The binder covers a patch of helices and loops on a protein phosphatase from Actinomycetes. Hydrophobic side chains and exposed backbone make up much of this surface, with several acidic residues and a few arginines around them.

The target sequence is: MTGPGSTRIEEGGDVDRMTIGAFAVASGLTPKALRLYDELGLVTPAAVDPSSGYRCYDADQVGRARLVAELRRLGMPLARIGVLVDLPDDEAAADLAAWWRQVEHDTTARRHLVADLLARWRRETIMTTGAVRCVGASGLERGGREEQQDGAAWVGDRAVVADGFHGGGATASRIAVEAVIAADGSRVVDALAAAAARIGPTGDGGTTVTALWCDGSRVGVAHVGDSRAYLLRDGVLTRLTVDHTHVQSLIDEGRLTPEEAIDHPDRPRLTRALGTDEPDLHRRTARVGDRYLLCTDGVWALLDDAVLARTLTADAEPAPVVGKLLEQVREAGAPDNAACAVVDLVAPGNDERAVHHRRR

The starting design, a three-helix minibinder of 74 residues, is: MLDEREVEILRRLIDRFAERYRDVRTEEEKAEFRDAYRRFYRAVEEAMGREGFSEDVQRWALRRMARMYLRRMA

The predicted pose of the binder on its target:
Amino acid sequence: MTGPGSTRIEEGGDVDRMTIGAFAVASGLTPKALRLYDELGLVTPAAVDPSSGYRCYDADQVGRARLVAELRRLGMPLARIGVLVDLPDDEAAADLAAWWRQVEHDTTARRHLVADLLARWRRETIMTTGAVRCVGASGLERGGREEQQDGAAWVGDRAVVADGFHGGGATASRIAVEAVIAADGSRVVDALAAAAARIGPTGDGGTTVTALWCDGSRVGVAHVGDSRAYLLRDGVLTRLTVDHTHVQSLIDEGRLTPEEAIDHPDRPRLTRALGTDEPDLHRRTARVGDRYLLCTDGVWALLDDAVLARTLTADAEPAPVVGKLLEQVREAGAPDNAACAVVDLVAPGNDERAVHHRRR
Amino acid sequence: MLDEREVEILRRLIDRFAERYRDVRTEEEKAEFRDAYRRFYRAVEEAMGREGFSEDVQRWALRRMARMYLRRMA
């Protein structure tokens, strides 16, 4: 809107003083915004004429003002901008990166909510077929880690957990989770193959994946890495997946017992992940009354089978059960990221699973 | 590979704490254990950071502590 233009104020020795109007054009801000930023201490005039009250800015302040404008365009809150713009460049860069990671994390959660709403509306328009239905929930806990590299989601007829690792792990786990959410249930395996191709170019990070889908008559599980899927059926907890880890190789060779592996120093060392190997596939008949748990090692490494079975047996909807699992992790100190999803198979019926508000 | 010496030091420290709270049954005992565990957890975490133990060793120790805690509270 504004053309180039600068009005210099003739004041001793400094030819770069600018009126608020000229400064606004140079920085891409409005005079109203500049007055607000002065009041907030974000961009303070170099001088204020004591008789007129006119604000004058230095040309070397344009960079700061542009930075404020750019951070505002990204949606950064003014209070955070105020902290950031006073940091040394390296610290400012780290703060911006951390803030943006949180924005991406929040956006992923919003995508999951949108997908849930769309899936609900799709179910409301589908004729009843007598097929087994799913009700589920997922949850995350960052714990004592600086970054959340775990992912979890539940949408309609499918669930996924992912454990990202190394420098690109948060991106890798997000890609895997998004791929499963966006797919139709029958296309989860193809979606994971496509996600693997996208993760490969990062070179530095990777992720585990454990995903579950139900087509009304069968349950499929795709698994790579050391996240896990469990089935609670008739009061008995059964692990469905095999860990793709170094310690599992030792167990298979008879050189380590499963009990010894629990506290083994190399327990987290993976042999397979999404992108290096195809997932294992498991399929089972869907049965009303079944409860599935997907979780990352931040859950199963802390909660042994007895604790998991007790918590999963509770007469409660999936969401409270997810909450209880994560509460137990937090109470113990949450030393790592943790993620889980719980899925119940329920009788086909008009809208029992589609109701928004919780029922007993 | 975790440093074997660091792991052994921490294993003994954690196991000594665990032995002290071997039998936690009543709600009063659980409440006391919870408070003691929280203090122990923070102290061990801080000490490992100060001593410069690797992140992998620190994570291993905290997981071992958390597993012990949850078994007692089950």

Every structure and effect reported here rests on a computed prediction of the interface, and none has been measured.

The binder's third helix lies across target residues L302, L303, A332 and P335, and its arginines reach the target's D263, D297, D304 and D336. The second helix adds tyrosines that hydrogen-bond to the target backbone. Each mutant is made from the best design so far, the incumbent, and is compared with it.

## Mutant A66G

The binder's A66, in the third helix, rests against L302 and A332 of the target. Predicted affinity for the A66G mutant rises sharply, and it becomes the incumbent. Glycine only grazes the same residues. Although it usually destabilizes a helix, removing the methyl group may here relieve crowding and let the helix settle against the target.

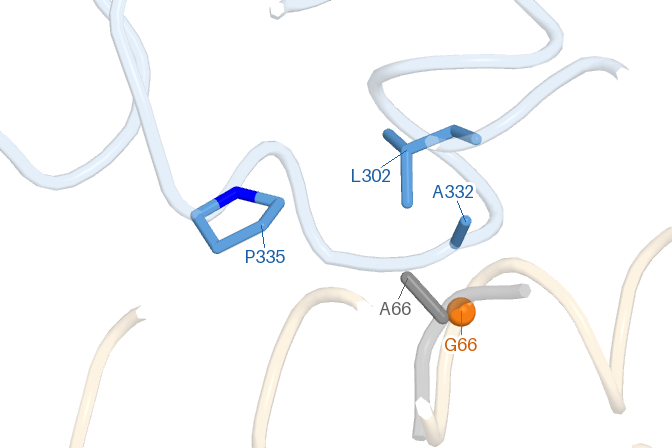
A66G beside target residues L302, A332 and P335, with the old side chain in gray, the new in orange and the target's residues in blue. These views use one predicted model apiece and draw its polar contacts as dashes; a bond that most other predictions lack is treated as absent in the text.

## Mutant M65A

The neighbouring binder residue, M65, has no lasting contact with the target. With M65A, the binder is expected to bind more tightly, and the mutation is kept. Alanine also stays clear of the target. The binder's R63 is no longer near the target's R145, which may ease repulsion, but any such benefit is indirect.

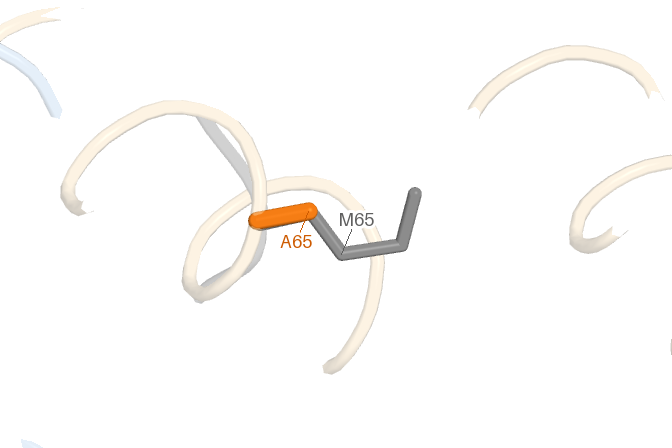
M65A, with no target residue near enough to draw.

## Mutant R67D

The binder's R67 lies against target residues I262 and L302 and hydrogen-bonds to the backbone of A301. The complex bearing R67D is likely far looser than the incumbent's, so arginine stays. The mutant cannot be placed on the target with confidence. Aspartate is probably too short to replace these contacts, and it brings negative charge near the target's D263.

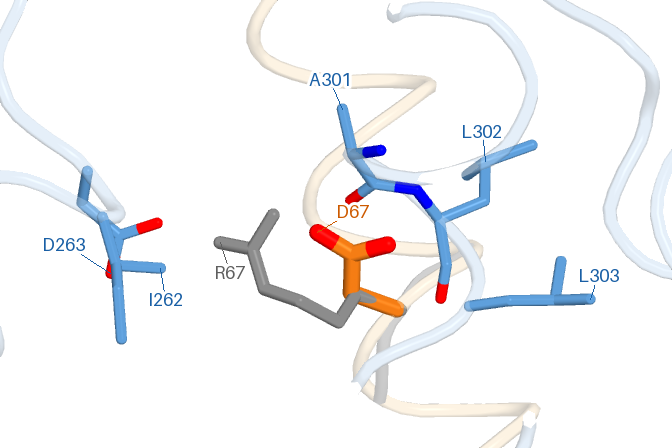
R67D laid onto the incumbent's pose, with target residues I262, D263, A301 and L302.

## Mutant E51L/R63M

In the binder's second helix, E51 makes no stable target contact. R63, in the third, forms salt bridges with the target's D297 and D336 and touches A301 and L302, but sits near the like charge of R267. Predicted affinity goes up for E51L with R63M, and both are carried forward.

L51 remains off the interface, while M63 fits against target residues A301, L302 and P335. Hydrophobic packing and relief from repulsion may outweigh the lost salt bridges, though neither mutation can be credited separately.

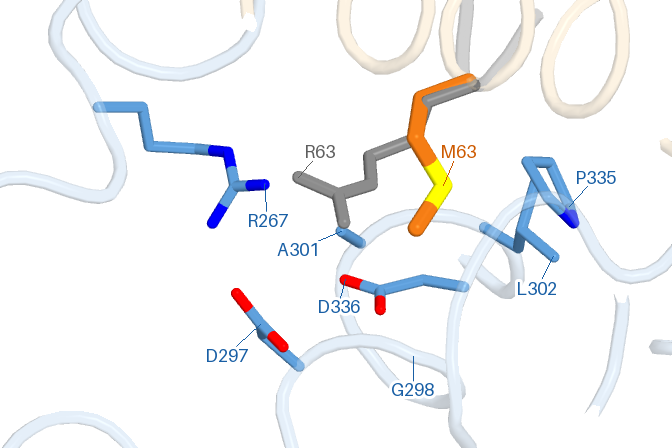
R63M among target residues R267, D297, A301, L302, P335 and D336.

## Mutant M63R/L70R

The binder's M63 contacts target residues A301, L302 and P335, and L70, two turns along, meets L302, L303, Q328 and A332. With M63R and L70R, binding is expected to be much weaker, and the incumbent stands.

R63 regains its salt bridge to the target's D336, along with its proximity to R267. R70 pairs with the target's E331 but leaves L302, as do the binder's R63 and R67. Placing charges on this hydrophobic patch plausibly costs more than the salt bridges repay, although each mutation's share is unknown.

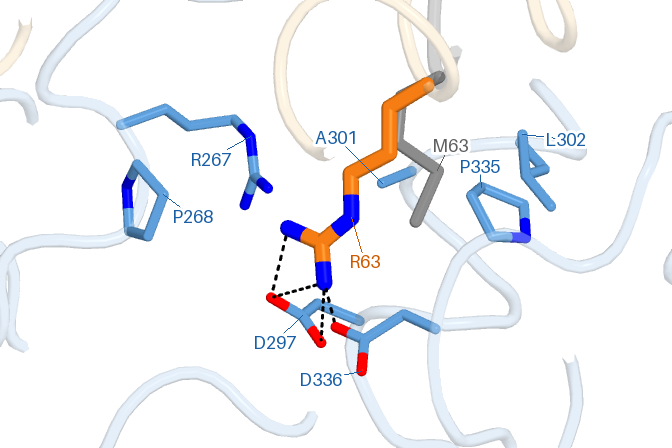
M63R with target residues R267, D297, A301, L302 and D336.

## Mutant Y37F/L62F

From the binder's second helix, Y37 touches the target's A332 and hydrogen-bonds to its backbone. L62, in the third, leans on the target's P335. The complex bearing Y37F and L62F is likely looser, and neither is retained.

Both phenylalanines keep their packing partners, but the hydrogen bond disappears with the hydroxyl, and the binder's R71 loses its salt bridge to the target's D304. The missing hydroxyl, the added bulk at position 62, or both could be responsible.

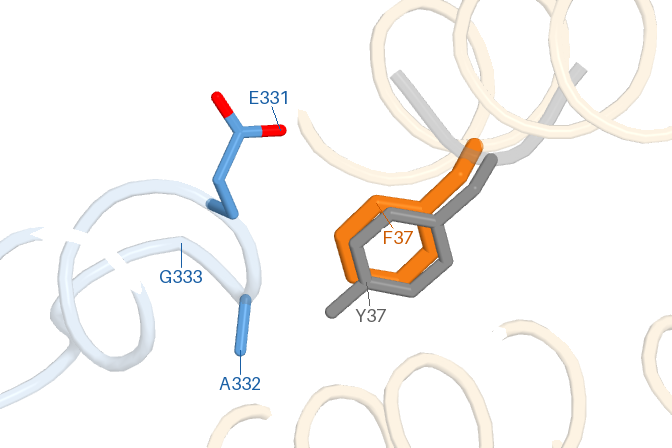
Y37F beside target residues E331, A332 and G333.

## Mutant L13A

L13 belongs to the binder's first helix and does not consistently touch the target. Predicted affinity for L13A stays about the same, so the incumbent is unchanged. Alanine makes no contact either, and small shifts elsewhere, including a hydrogen bond from the binder's R59 to the target's P335 backbone, bring no evident net gain.

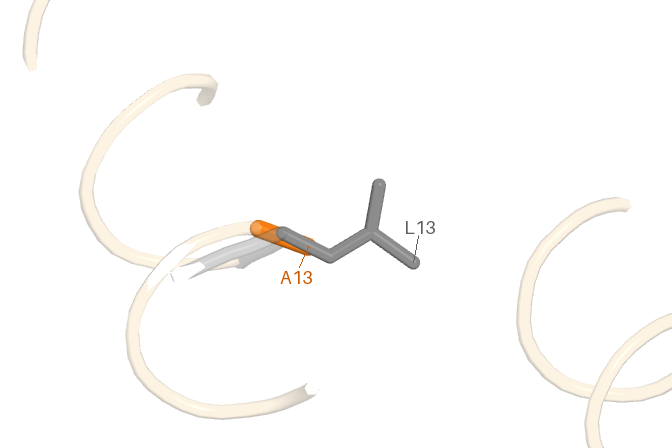
L13A, with no target residue close enough to show.

## Mutant W60F/M63R

W60, in the binder's third helix, hydrogen-bonds to the backbone of the target's D263, while M63 sits against target residues A301, L302 and P335. With W60F and M63R, the binder is expected to bind less tightly, and the pair is discarded.

F60 touches D263 but cannot donate a hydrogen bond. R63 trades contact with L302 and P335 for a salt bridge to the target's D336, again near R267. Either change could account for the decline.

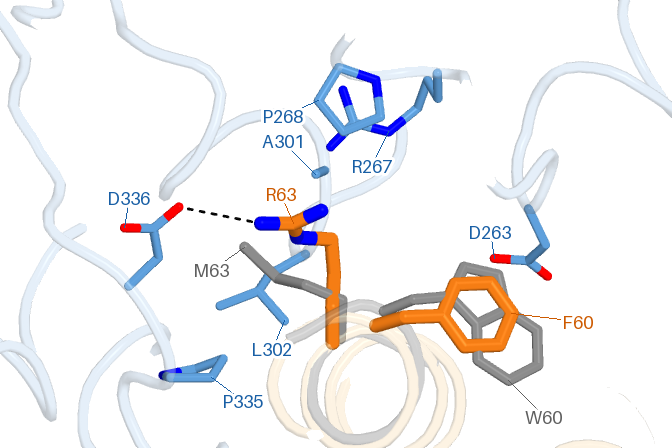
W60F and M63R with target residues D263, R267, A301, L302, P335 and D336.

## Mutant V44L

V44, in the binder's second helix, has no regular partner on the target. The complex bearing V44L is likely about as tight as the incumbent's, and valine stays. Leucine does not engage the target either, which suggests that a little extra bulk is tolerated here.

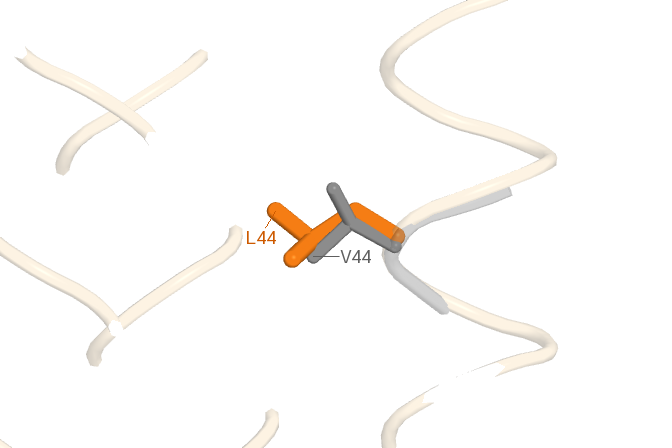
V44L, with no target residue within drawing range.

## Mutant L10A

The binder's L10 lies in the first helix, without persistent target contact. With L10A, the binder is expected to bind about as tightly, and the mutation is not adopted. Alanine is likewise off the interface. The binder's R59 gains packing and a backbone hydrogen bond with the target's P335, apparently to little effect.

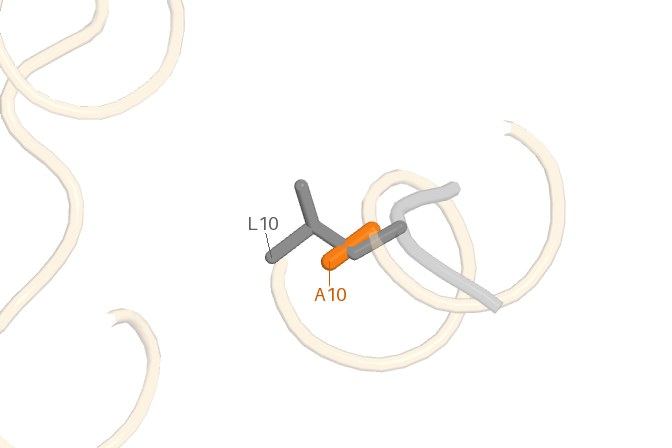
L10A, too far from the target for any of its residues to appear.

## Mutant G66F

The binder's G66 only brushes L302 and A332 of the target. Predicted affinity for G66F falls steeply, and glycine is retained. No reliable binding arrangement emerges. The order of preference, glycine over alanine and over phenylalanine, suggests that the helix passes too close to the target to accommodate a side chain comfortably.

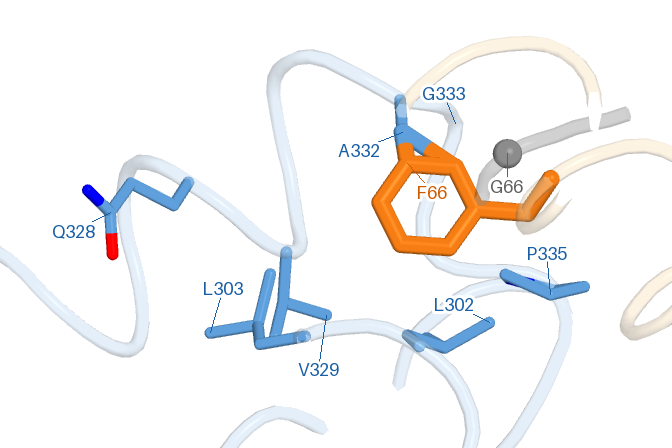
G66F among target residues L302, L303, Q328, V329, A332 and P335.

## Mutant R59D/R67D

In the binder's third helix, R59 forms a salt bridge with the target's D336 while lying against the positively charged R145. R67 now pairs with the target's D263, contacts I262, A301 and L302, and hydrogen-bonds to the A301 backbone. The complex bearing R59D and R67D is likely far looser, so both arginines remain.

The mutant's position on the target is uncertain, perhaps because the new aspartates repel the acidic surface. Since R67D alone causes a large predicted loss, little can be concluded about R59D.

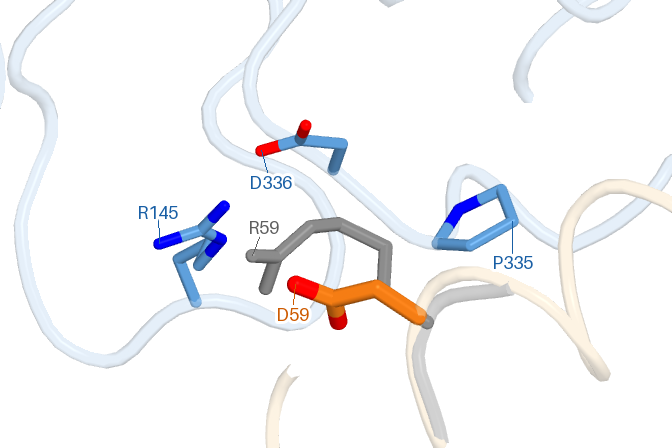
R59D laid onto the incumbent's pose, with target residues R145, P335 and D336.

## Mutant W60F

The binder's W60, hydrogen-bonded to the backbone of the target's D263, is now mutated alone. Predicted affinity for W60F goes down, and tryptophan stays.

Phenylalanine lies against target residues D263, H264 and P265 without that bond, and the binder's R64 loses its packing against D263. New salt bridges from the binder's E55 and D56 to the target's R145 do not compensate. The indole NH therefore probably matters, and W60F could by itself explain the earlier W60F/M63R result.

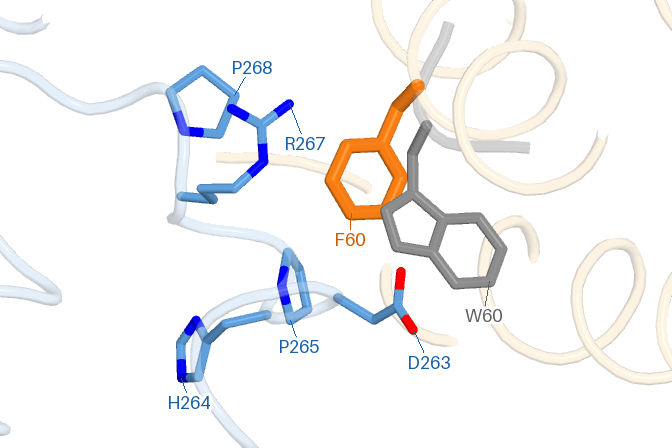
W60F beside target residues D263, H264 and P265.

## Mutant L70V

Near the end of the binder's third helix, L70 contacts target residues L302, L303, Q328 and A332. With L70V, the binder is expected to bind more tightly, and this mutant becomes the incumbent.

Valine rests on the target's L303 and V307, while the salt bridge between the binder's R71 and the target's D304 is lost. A compact hydrophobic side chain may seat the helix better, consistent with the poor showing of the mutant containing L70R, but the contacts alone do not explain the gain.

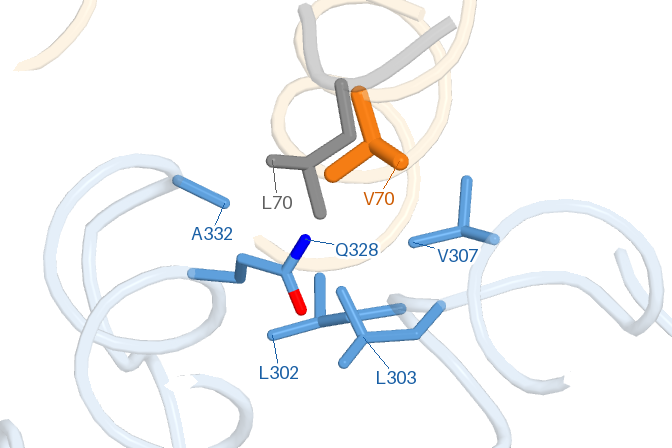
L70V with target residues L302, L303, V307, Q328 and A332.

## What the target asks of a binder

The best design carries E51L, R63M, M65A, A66G and L70V. It is predicted to bind far better than the starting design, through a confidently modelled interface.

Its sequence is: MLDEREVEILRRLIDRFAERYRDVRTEEEKAEFRDAYRRFYRAVEEAMGRLGFSEDVQRWALMRAGRMYVRRMA

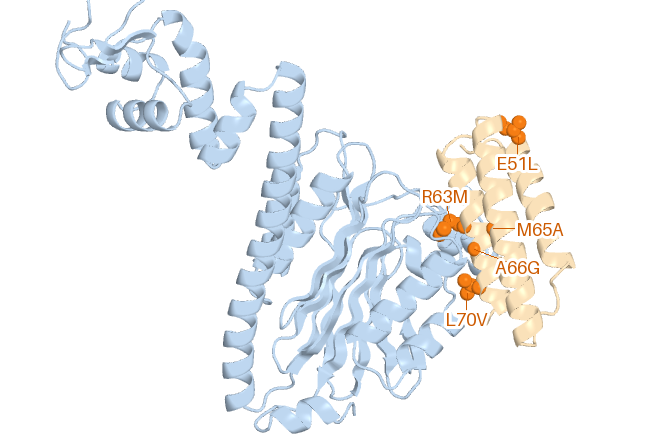
The final complex, with the target in pale blue, the binder in pale orange and the side chains that differ from the start as orange spheres.

The predictions favor a third helix that lies close against the target's hydrophobic patch, with glycine at binder position 66 opposite L302 and A332, and a compact valine at 70 against L303 and V307. They also favor side chains that hydrogen-bond to the target backbone: tryptophan at 60 for D263, and arginine at 67 for A301, where it can also pair with the charge of D263. Methionine at 63, leucine at 62 and tyrosine at 37 are sensible to keep, although their support comes only from double mutants.

The changes to avoid are bulk at 66, negative charge at 67, loss of the hydrogen-bond donor at 60, and arginines at 63 and 70 together. Away from the interface, the predictions favor alanine over methionine at 65 and are largely indifferent to the substitutions tried at 10, 13 and 44.